The target is Mu-like prophage FluMu protein gp41.

Target sequence: MIQTEFEFTLPKGYLDSEGNLHRQGVMRLSRAIDEIAPLRDPRVKSNPAYATVIILSRVITRLGALEQVTPLAIENLFAVDLNYLQTFYRQINELENQGNPDSETLSPPALPGPSY

Starting nanobody, numbered sequentially along the chain: QVQLVESGGGMVQPGGSLRLSCAASGFDFEFNNMSWVRRAPGKGPEWVSTIRFIDNRTSYADSVKGRFTISRDNAKNTLYLQMNSLKPEDTALYYCARVQNDIFGGKTVHWGQGTQVTVSS

In silico complex, binder last:
């Protein structure tokens, strides 16, 4: 039994053009095509960062009462919600090493030195 | 603004226990993965433990597995690290960390100031 769809709640919520706030949604597991298909989009070729928008629009299967989750809807998320969804995406797709995360990329800032 | 404040460090004999706390504010604590990372004198940072927000699944570095327990209290916006059977090599500055990932694995990390743990006989 494999769970392929995961419910989420956005920290802030998507604000639609009518002023309604949509916080509840569903994300499905990503498949190879979800990472391949965006590469054909001219916007990704111009700006690789746009791949995030397209991937999320493909894998978010429900966001509140929206009739469809489009790349434009993803573009219009509050930044805190976009950051949340990116972490959520990696977590449900098991894209982090669960037993031994890459600790060498977790570097605390330099400690404050003695004040002079 | 994001703020993480660690406490509960101190000096303890080998075999002893400590419980670290990290008070969080300025973000929606319950929707974030949280980690403990430590830095021993003269060493680079070492990941210790992570608790995931979606299912509260925990993971541990091999060096602490079975001795340390990470937990969280979302009502109090507080992350904990229970450290048992402490050894001199656990001596370090312990940081609470909020970790955000982009979908390609790039990380944004917010750090606390750290709390010192010293294990010596």
């Amino acid at each position: 039994m494999i769970q392929t769809e995961f419910e989420f709640t956005l920290p802030k919520g998507y604000l639609d053009s009518e002023g309604n706030l949509h916080r509840q949604g569903v994300m499905r597991l990503s498949r190879a095509i979800d990472e391949i298909a965006p590469l054909r989009d001219p916007r990704v070729k111009s700006n690789p960062a746009y791949a995030t928008v397209i991937i999320l629009s493909r894998v978010i299967t429900r966001l509140g009462a929206l009739e469809q989750v489009t790349p434009l809807a993803i573009e219009n998320l509050f930044a805190v919600d976009l950051n949340y969804l990116q972490t959520f995406y990696r977590q449900i797709n098991e894209l982090e090493n669960q037993g031994n995360p890459d600790s060498e990329t977790l570097s605390p800032p330099a400690l404050p030195g003695p004040s002079y | 603004q994001v703020q993480l404040v660690e406490s509960g460090g101190g000096m303890v004999q080998p075999g002893g226990s400590l419980r670290l706390s990290c008070a969080a504010s300025g973000f929606d604590f319950e929707f974030n993965n949280m980690s403990w990372v430590r830095r021993a004198p003269g060493k680079g940072p070492e990941w210790v433990s992570t608790i995931r927000f979606i299912d509260n699944r925990t993971s541990y570095a091999d060096s602490v597995k079975g001795r340390f327990t990470i937990s969280r209290d979302n009502a109090k916006n507080t992350l904990y690290l229970q450290m048992n059977s402490l050894k001199p090599e656990d001596t370090a500055l312990y940081y609470c960390a909020r970790v955000q990932n982009d979908i390609f694995g790039g990380k944004t990390v917010h750090w606390g100031q750290g709390t010192q743990v010293t294990v010596s006989s």

All structures and effects on binding described here are computed, not measured.

## Step 1

Q: The starting binder has no reliably modelled pose, so Val109 in its CDR3 has no known contacts. What does p.Val109Lys do?

A: It comes out behind in the prediction and is dropped. The pose remains uncertain, leaving no contacts to explain why.

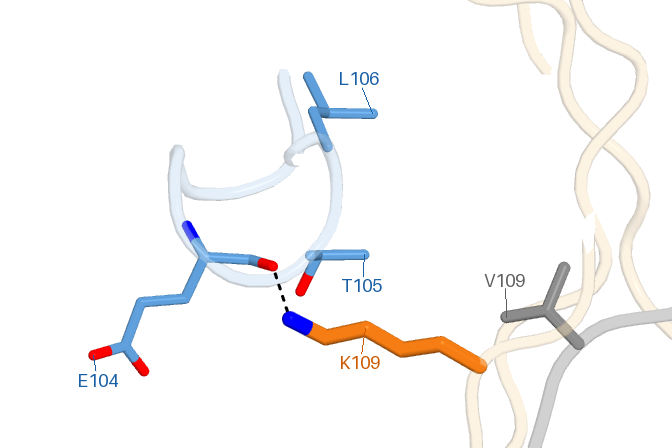
The p.Val109Lys swap near target Thr105 and Leu106, with the old side chain gray, the new one orange and target residues blue. Here and below, any dashes link polar atoms that lie close in one sampled model; the text goes by what most predictions agree on, which may be fewer bonds.

## Step 2

Q: Binder Ile54, in CDR2, also lacks defined contacts. How does p.Ile54Val fare?

A: Predicted affinity is higher, and this becomes the parent sequence, the basis for further swaps. A pose emerges with Val54 against target Phe88 and Gln91. The shorter hydrophobic side chain may fit this helix more easily.

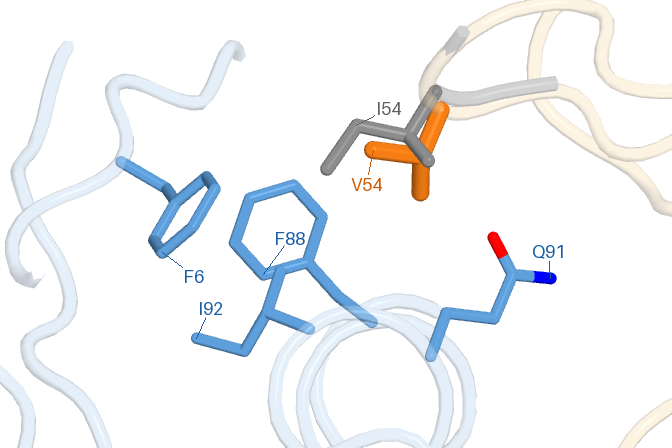
The p.Ile54Val swap with target Phe88, Gln91 and Ile92.

## Step 3

Q: Binder Val54 rests against target Phe88 and Gln91. What follows from p.Val54Pro?

A: The swap is predicted to be beneficial and is kept. Pro54 only grazes Gln91, but the backbone of binder Phe53 gains a hydrogen bond to that residue. Salt bridges from binder Arg57 and Lys107 to target Glu94 and Glu96, respectively, disappear, as does a backbone hydrogen bond from binder Ile103 to target Arg90. Proline may stiffen CDR2, but the contacts alone do not explain the gain.

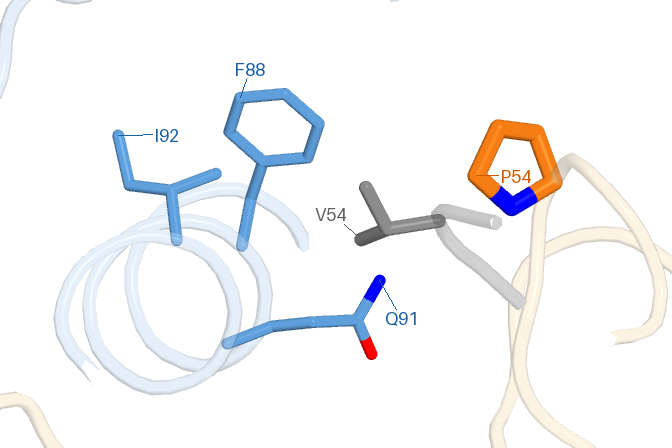
The p.Val54Pro swap with target Phe88, Gln91 and Ile92.

## Step 4

Q: In CDR3, binder Asp102 brushes target Gln86 and Arg90. What is the effect of p.Asp102Thr?

A: Predicted affinity is much lower, so Asp102 stays. No dependable pose remains. Such light contacts hardly explain this; aspartate may support the loop's shape in this particular parent sequence.

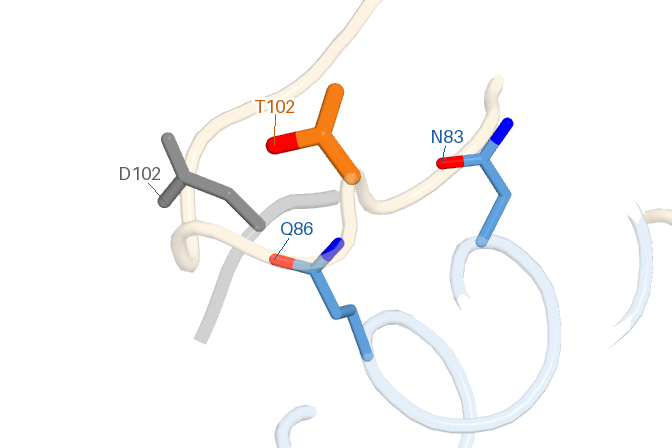
The p.Asp102Thr swap overlaid on the earlier pose, with target Asn83 and Gln86.

## Step 5

Q: Binder Ile103 nestles against target Thr52, Ile55, Gln86 and Tyr89, and its backbone hydrogen-bonds to Gln86. How does p.Ile103Asp compare?

A: It falls far behind in the prediction and is discarded. The binder loses its defined placement, probably because a carboxylate is costly to bury in this largely nonpolar patch between helices.

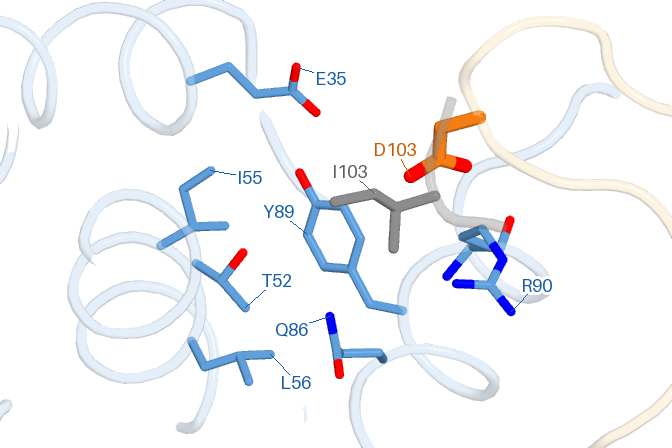
The p.Ile103Asp swap with target Thr52, Ile55, Gln86 and Tyr89.

## Step 6

Q: Binder Phe104 leans on target Ile55, while binder Asp102 skims Gln86 and Arg90, and binder Gly105 skims Arg90. What about p.Asp102His + p.Phe104Trp + p.Gly105Arg?

A: The set is predicted to be strongly deleterious and is not kept. No clear pose survives. Three larger side chains may crowd CDR3, though no single swap can be blamed.

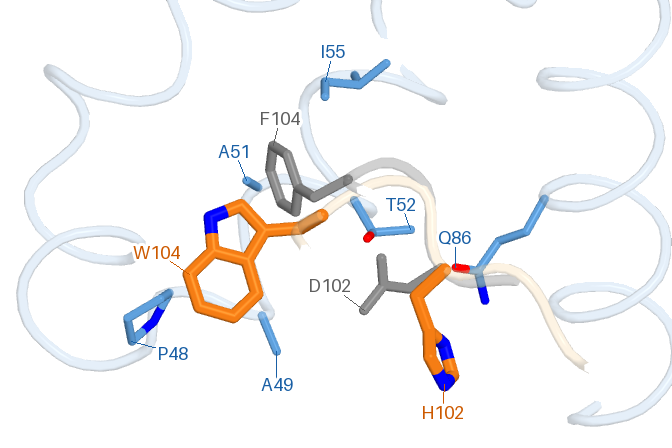
The p.Phe104Trp and p.Asp102His swaps with target Ala51, Ile55 and Gln86.

## Step 7

Q: Binder Asn101 hydrogen-bonds through its backbone to target Thr87 and lies against Arg90. What does p.Asn101Glu bring?

A: Much lower predicted affinity leaves the parent sequence unchanged. An acid near arginine looks attractive, yet in this background the swap yields no trustworthy pose, and the cause is unclear.

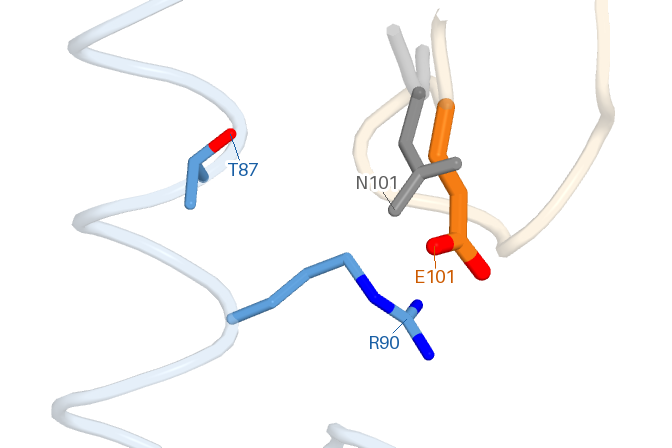
The p.Asn101Glu swap with target Thr87 and Arg90.

## Step 8

Q: At the same binder position, beside target Thr87 and Arg90, how does p.Asn101Asp fare?

A: It too comes out far behind in the prediction and is dropped, with its pose unresolved. Aspartate is about the size of asparagine, which suggests that the added charge or lost amide matters here more than bulk.

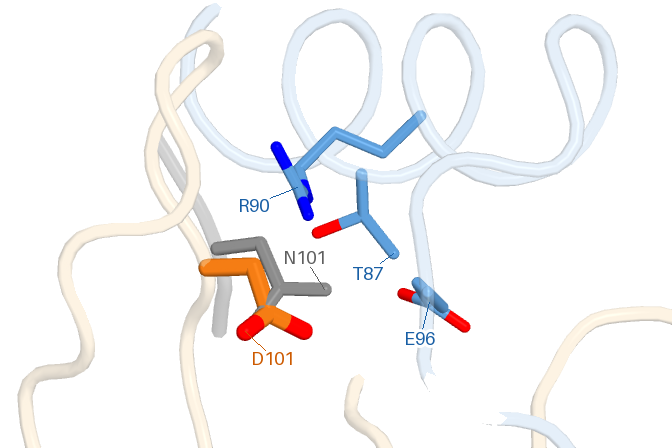
The p.Asn101Asp swap with target Thr87, Arg90 and Glu96.

## Step 9

Q: Binder Ile103 contacts target Thr52, Ile55 and Tyr89, and meets Gln86 through both packing and a backbone hydrogen bond. What happens with p.Ile103Pro?

A: Predicted affinity drops sharply, and isoleucine stays. The model cannot place the variant reliably. Proline is nonpolar, but its short reach, constrained backbone and missing amide hydrogen could each spoil the fit.

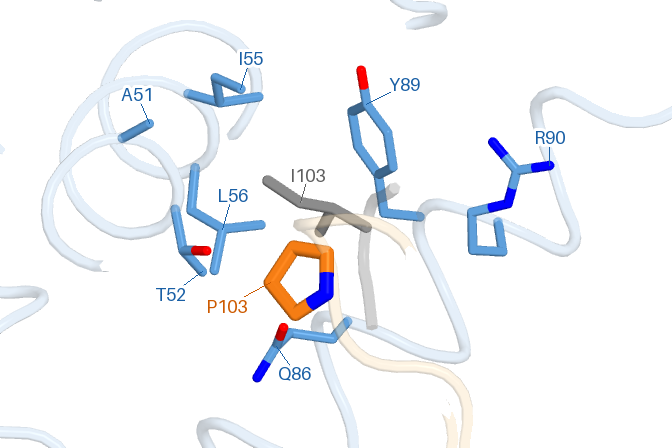
The p.Ile103Pro swap overlaid on the earlier pose, with target Thr52, Ile55, Gln86 and Tyr89.

## Step 10

Q: Binder Asn101 meets target Thr87 and Arg90, while binder Phe104 and Lys107 touch target Ile55 and Leu106, respectively. How does p.Asn101Gln + p.Phe104Asp + p.Lys107Phe do?

A: The prediction puts it far behind, and it is set aside. Its pose is uncertain. Placing a charge beside hydrophobic Ile55 is one plausible cause, but the swaps' effects cannot be separated.

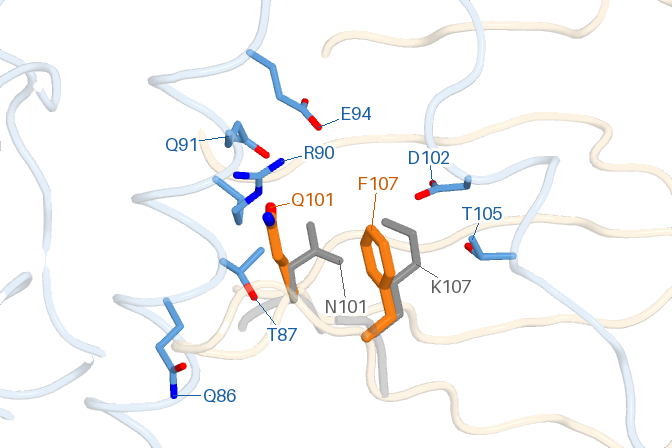
The p.Asn101Gln and p.Lys107Phe swaps overlaid on the earlier pose, with target Thr87, Arg90 and Thr105.

## Step 11

Q: In CDR2, binder Arg57 makes only glancing contact with target Gln91. What does p.Arg57His do?

A: It is predicted to be highly deleterious, so arginine remains. No convincing pose is found, a larger effect than that faint contact explains.

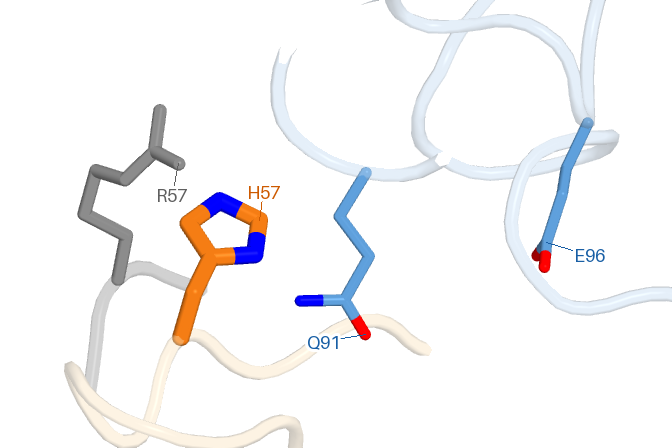
The p.Arg57His swap with target Gln91 and Glu96.

## Step 12

Q: With binder Arg57 still just reaching target Gln91, how does p.Arg57Asn compare?

A: Again predicted affinity is far lower, and the swap is rejected. The pose is undefined. Both replacements shorten the side chain and give up a dependable positive charge, which may matter near acidic target Glu94 and Glu96.

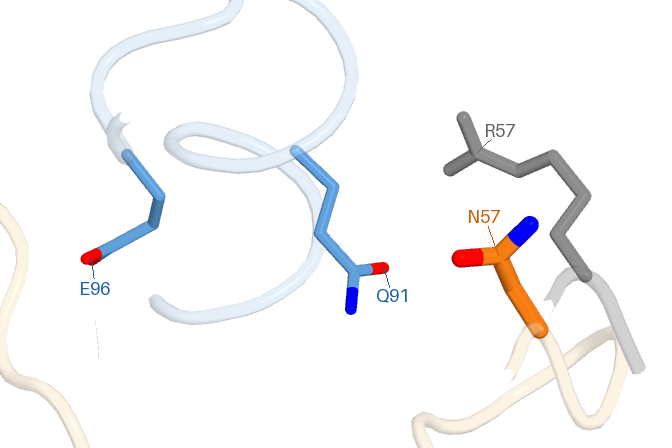
The p.Arg57Asn swap with target Gln91 and Glu96.

## Step 13

Q: Binder Arg52, also in CDR2, lies against target Gln91. What comes of p.Arg52Lys?

A: The variant lands far behind in the prediction and is not retained. It has no settled pose. Since lysine preserves the charge, arginine's flat, hydrogen-bonding guanidinium group may be what counts.

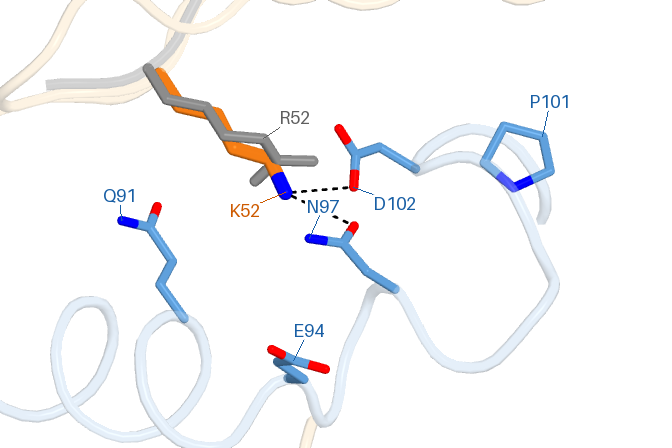
The p.Arg52Lys swap with target Gln91, Glu94 and Asn97.

## Step 14

Q: In CDR1, binder Asn33 hydrogen-bonds to target Gln91. How does p.Asn33Gln fare?

A: It comes out ahead in the prediction and joins the parent sequence. Gln33 keeps the hydrogen bond. Binder Phe53 trades its backbone bond to Gln91 for packing against it, and binder Pro54 now meets target Phe88. The extra methylene may let neighboring CDR2 settle against the helix.

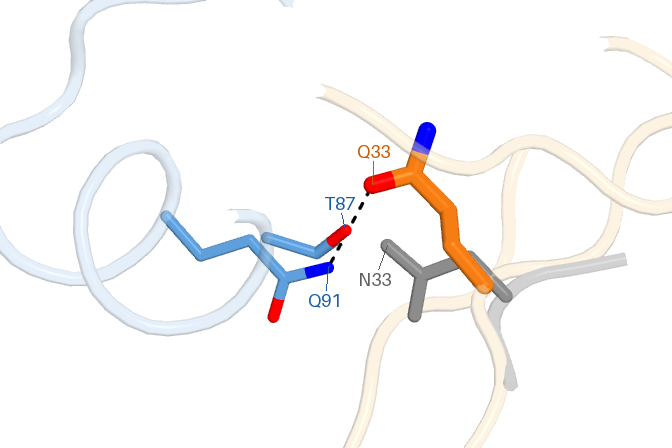
The p.Asn33Gln swap with target Thr87 and Gln91.

## Step 15

Q: Binder Pro54 touches target Phe88, binder Asn101 engages Thr87 and Arg90, and binder Asp102 grazes Gln86 and Arg90. What results from p.Pro54Val + p.Asn101Glu + p.Asp102Thr?

A: Predicted affinity is higher, and all three swaps carry forward. Val54 contacts target Phe88, Gln91 and Ile92, with a backbone hydrogen bond to Gln91. Glu101 retains the backbone bonds to target Thr87, forms a salt bridge with Arg90, lies against Glu96 and hydrogen-bonds to the backbone of Asn97. Thr102 keeps the same light contacts.

Elsewhere, binder Arg52 and Arg57 form salt bridges with target Glu96 and Glu94, respectively, and binder Phe53 regains its backbone bond to Gln91. Both CDR3 swaps were strongly deleterious in the prediction when made singly, so their effects apparently depend on context: each other, Val54 or Gln33. No one swap earns the credit.

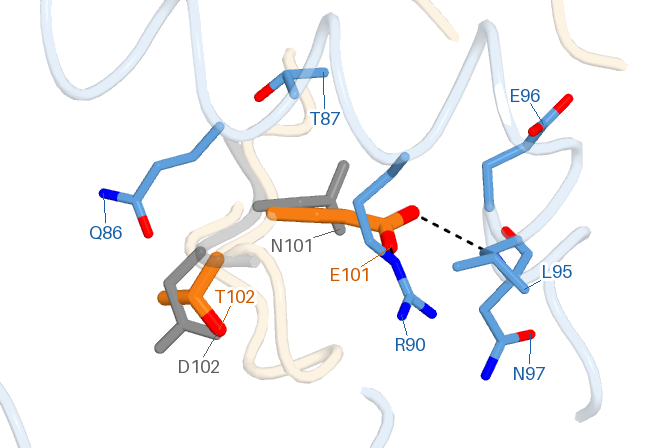
The p.Asn101Glu and p.Asp102Thr swaps with target Gln86, Thr87, Arg90 and Asn97.

## Step 16

Q: Binder Asp28, in CDR1, lightly touches target Pro11. What does p.Asp28Glu do?

A: It is predicted to be roughly neutral, and the parent sequence stands. Glu28 touches Pro11 just as lightly, suggesting that this edge position accepts either acid.

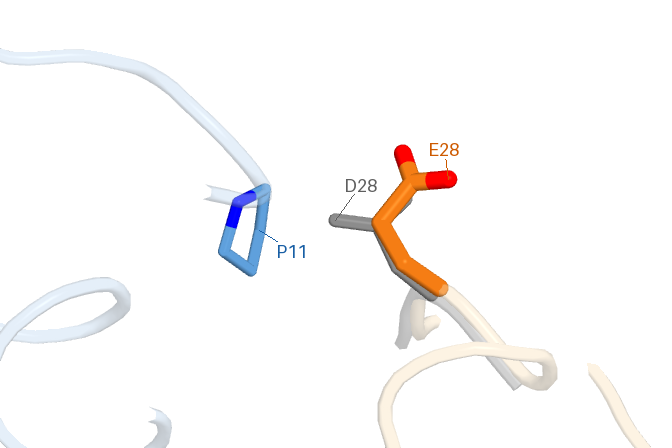
The p.Asp28Glu swap with target Pro11.

## What the predictions favor

The best design comes from step 15 and differs from the start by p.Asn33Gln + p.Ile54Val + p.Asn101Glu + p.Asp102Thr. It comes out far ahead of the start in the prediction, with an interface modelled at moderate confidence.

Final sequence: QVQLVESGGGMVQPGGSLRLSCAASGFDFEFNQMSWVRRAPGKGPEWVSTIRFVDNRTSYADSVKGRFTISRDNAKNTLYLQMNSLKPEDTALYYCARVQETIFGGKTVHWGQGTQVTVSS

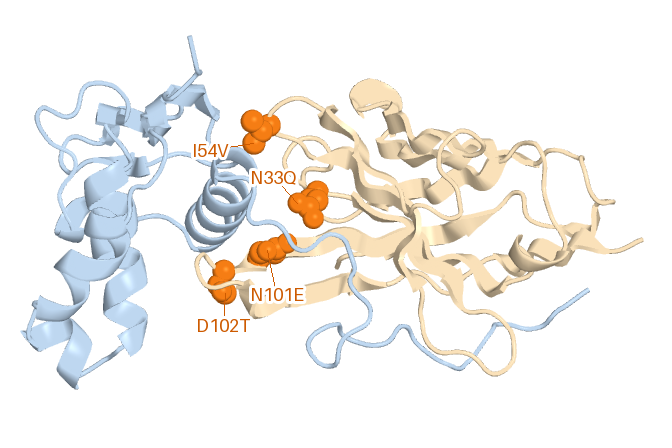
The final complex, with the target pale blue, the binder pale orange and side chains that differ from the start as orange spheres.

The predictions favor a binder that grips the target helix spanning Asn83 to Ile92. On the binder, that means hydrogen-bonding Gln33, aromatic Phe31 and Phe53, and a compact nonpolar residue at 54. Arginines at 52 and 57 complement the target's adjoining acidic loop, while hydrophobic Ile103 and Phe104 cover the patch around target Ile55. Binder Glu101 pairs with target Arg90, but it and Thr102 are favored only alongside the other swaps. Binder framework residues, including Tyr95 and Trp111, also contact target Pro108 and Pro109, though no swap tests them.

The predictions argue against charge or proline at binder position 103, lysine at 52, histidine or asparagine at 57, and isolated swaps to an acid at 101 or threonine at 102.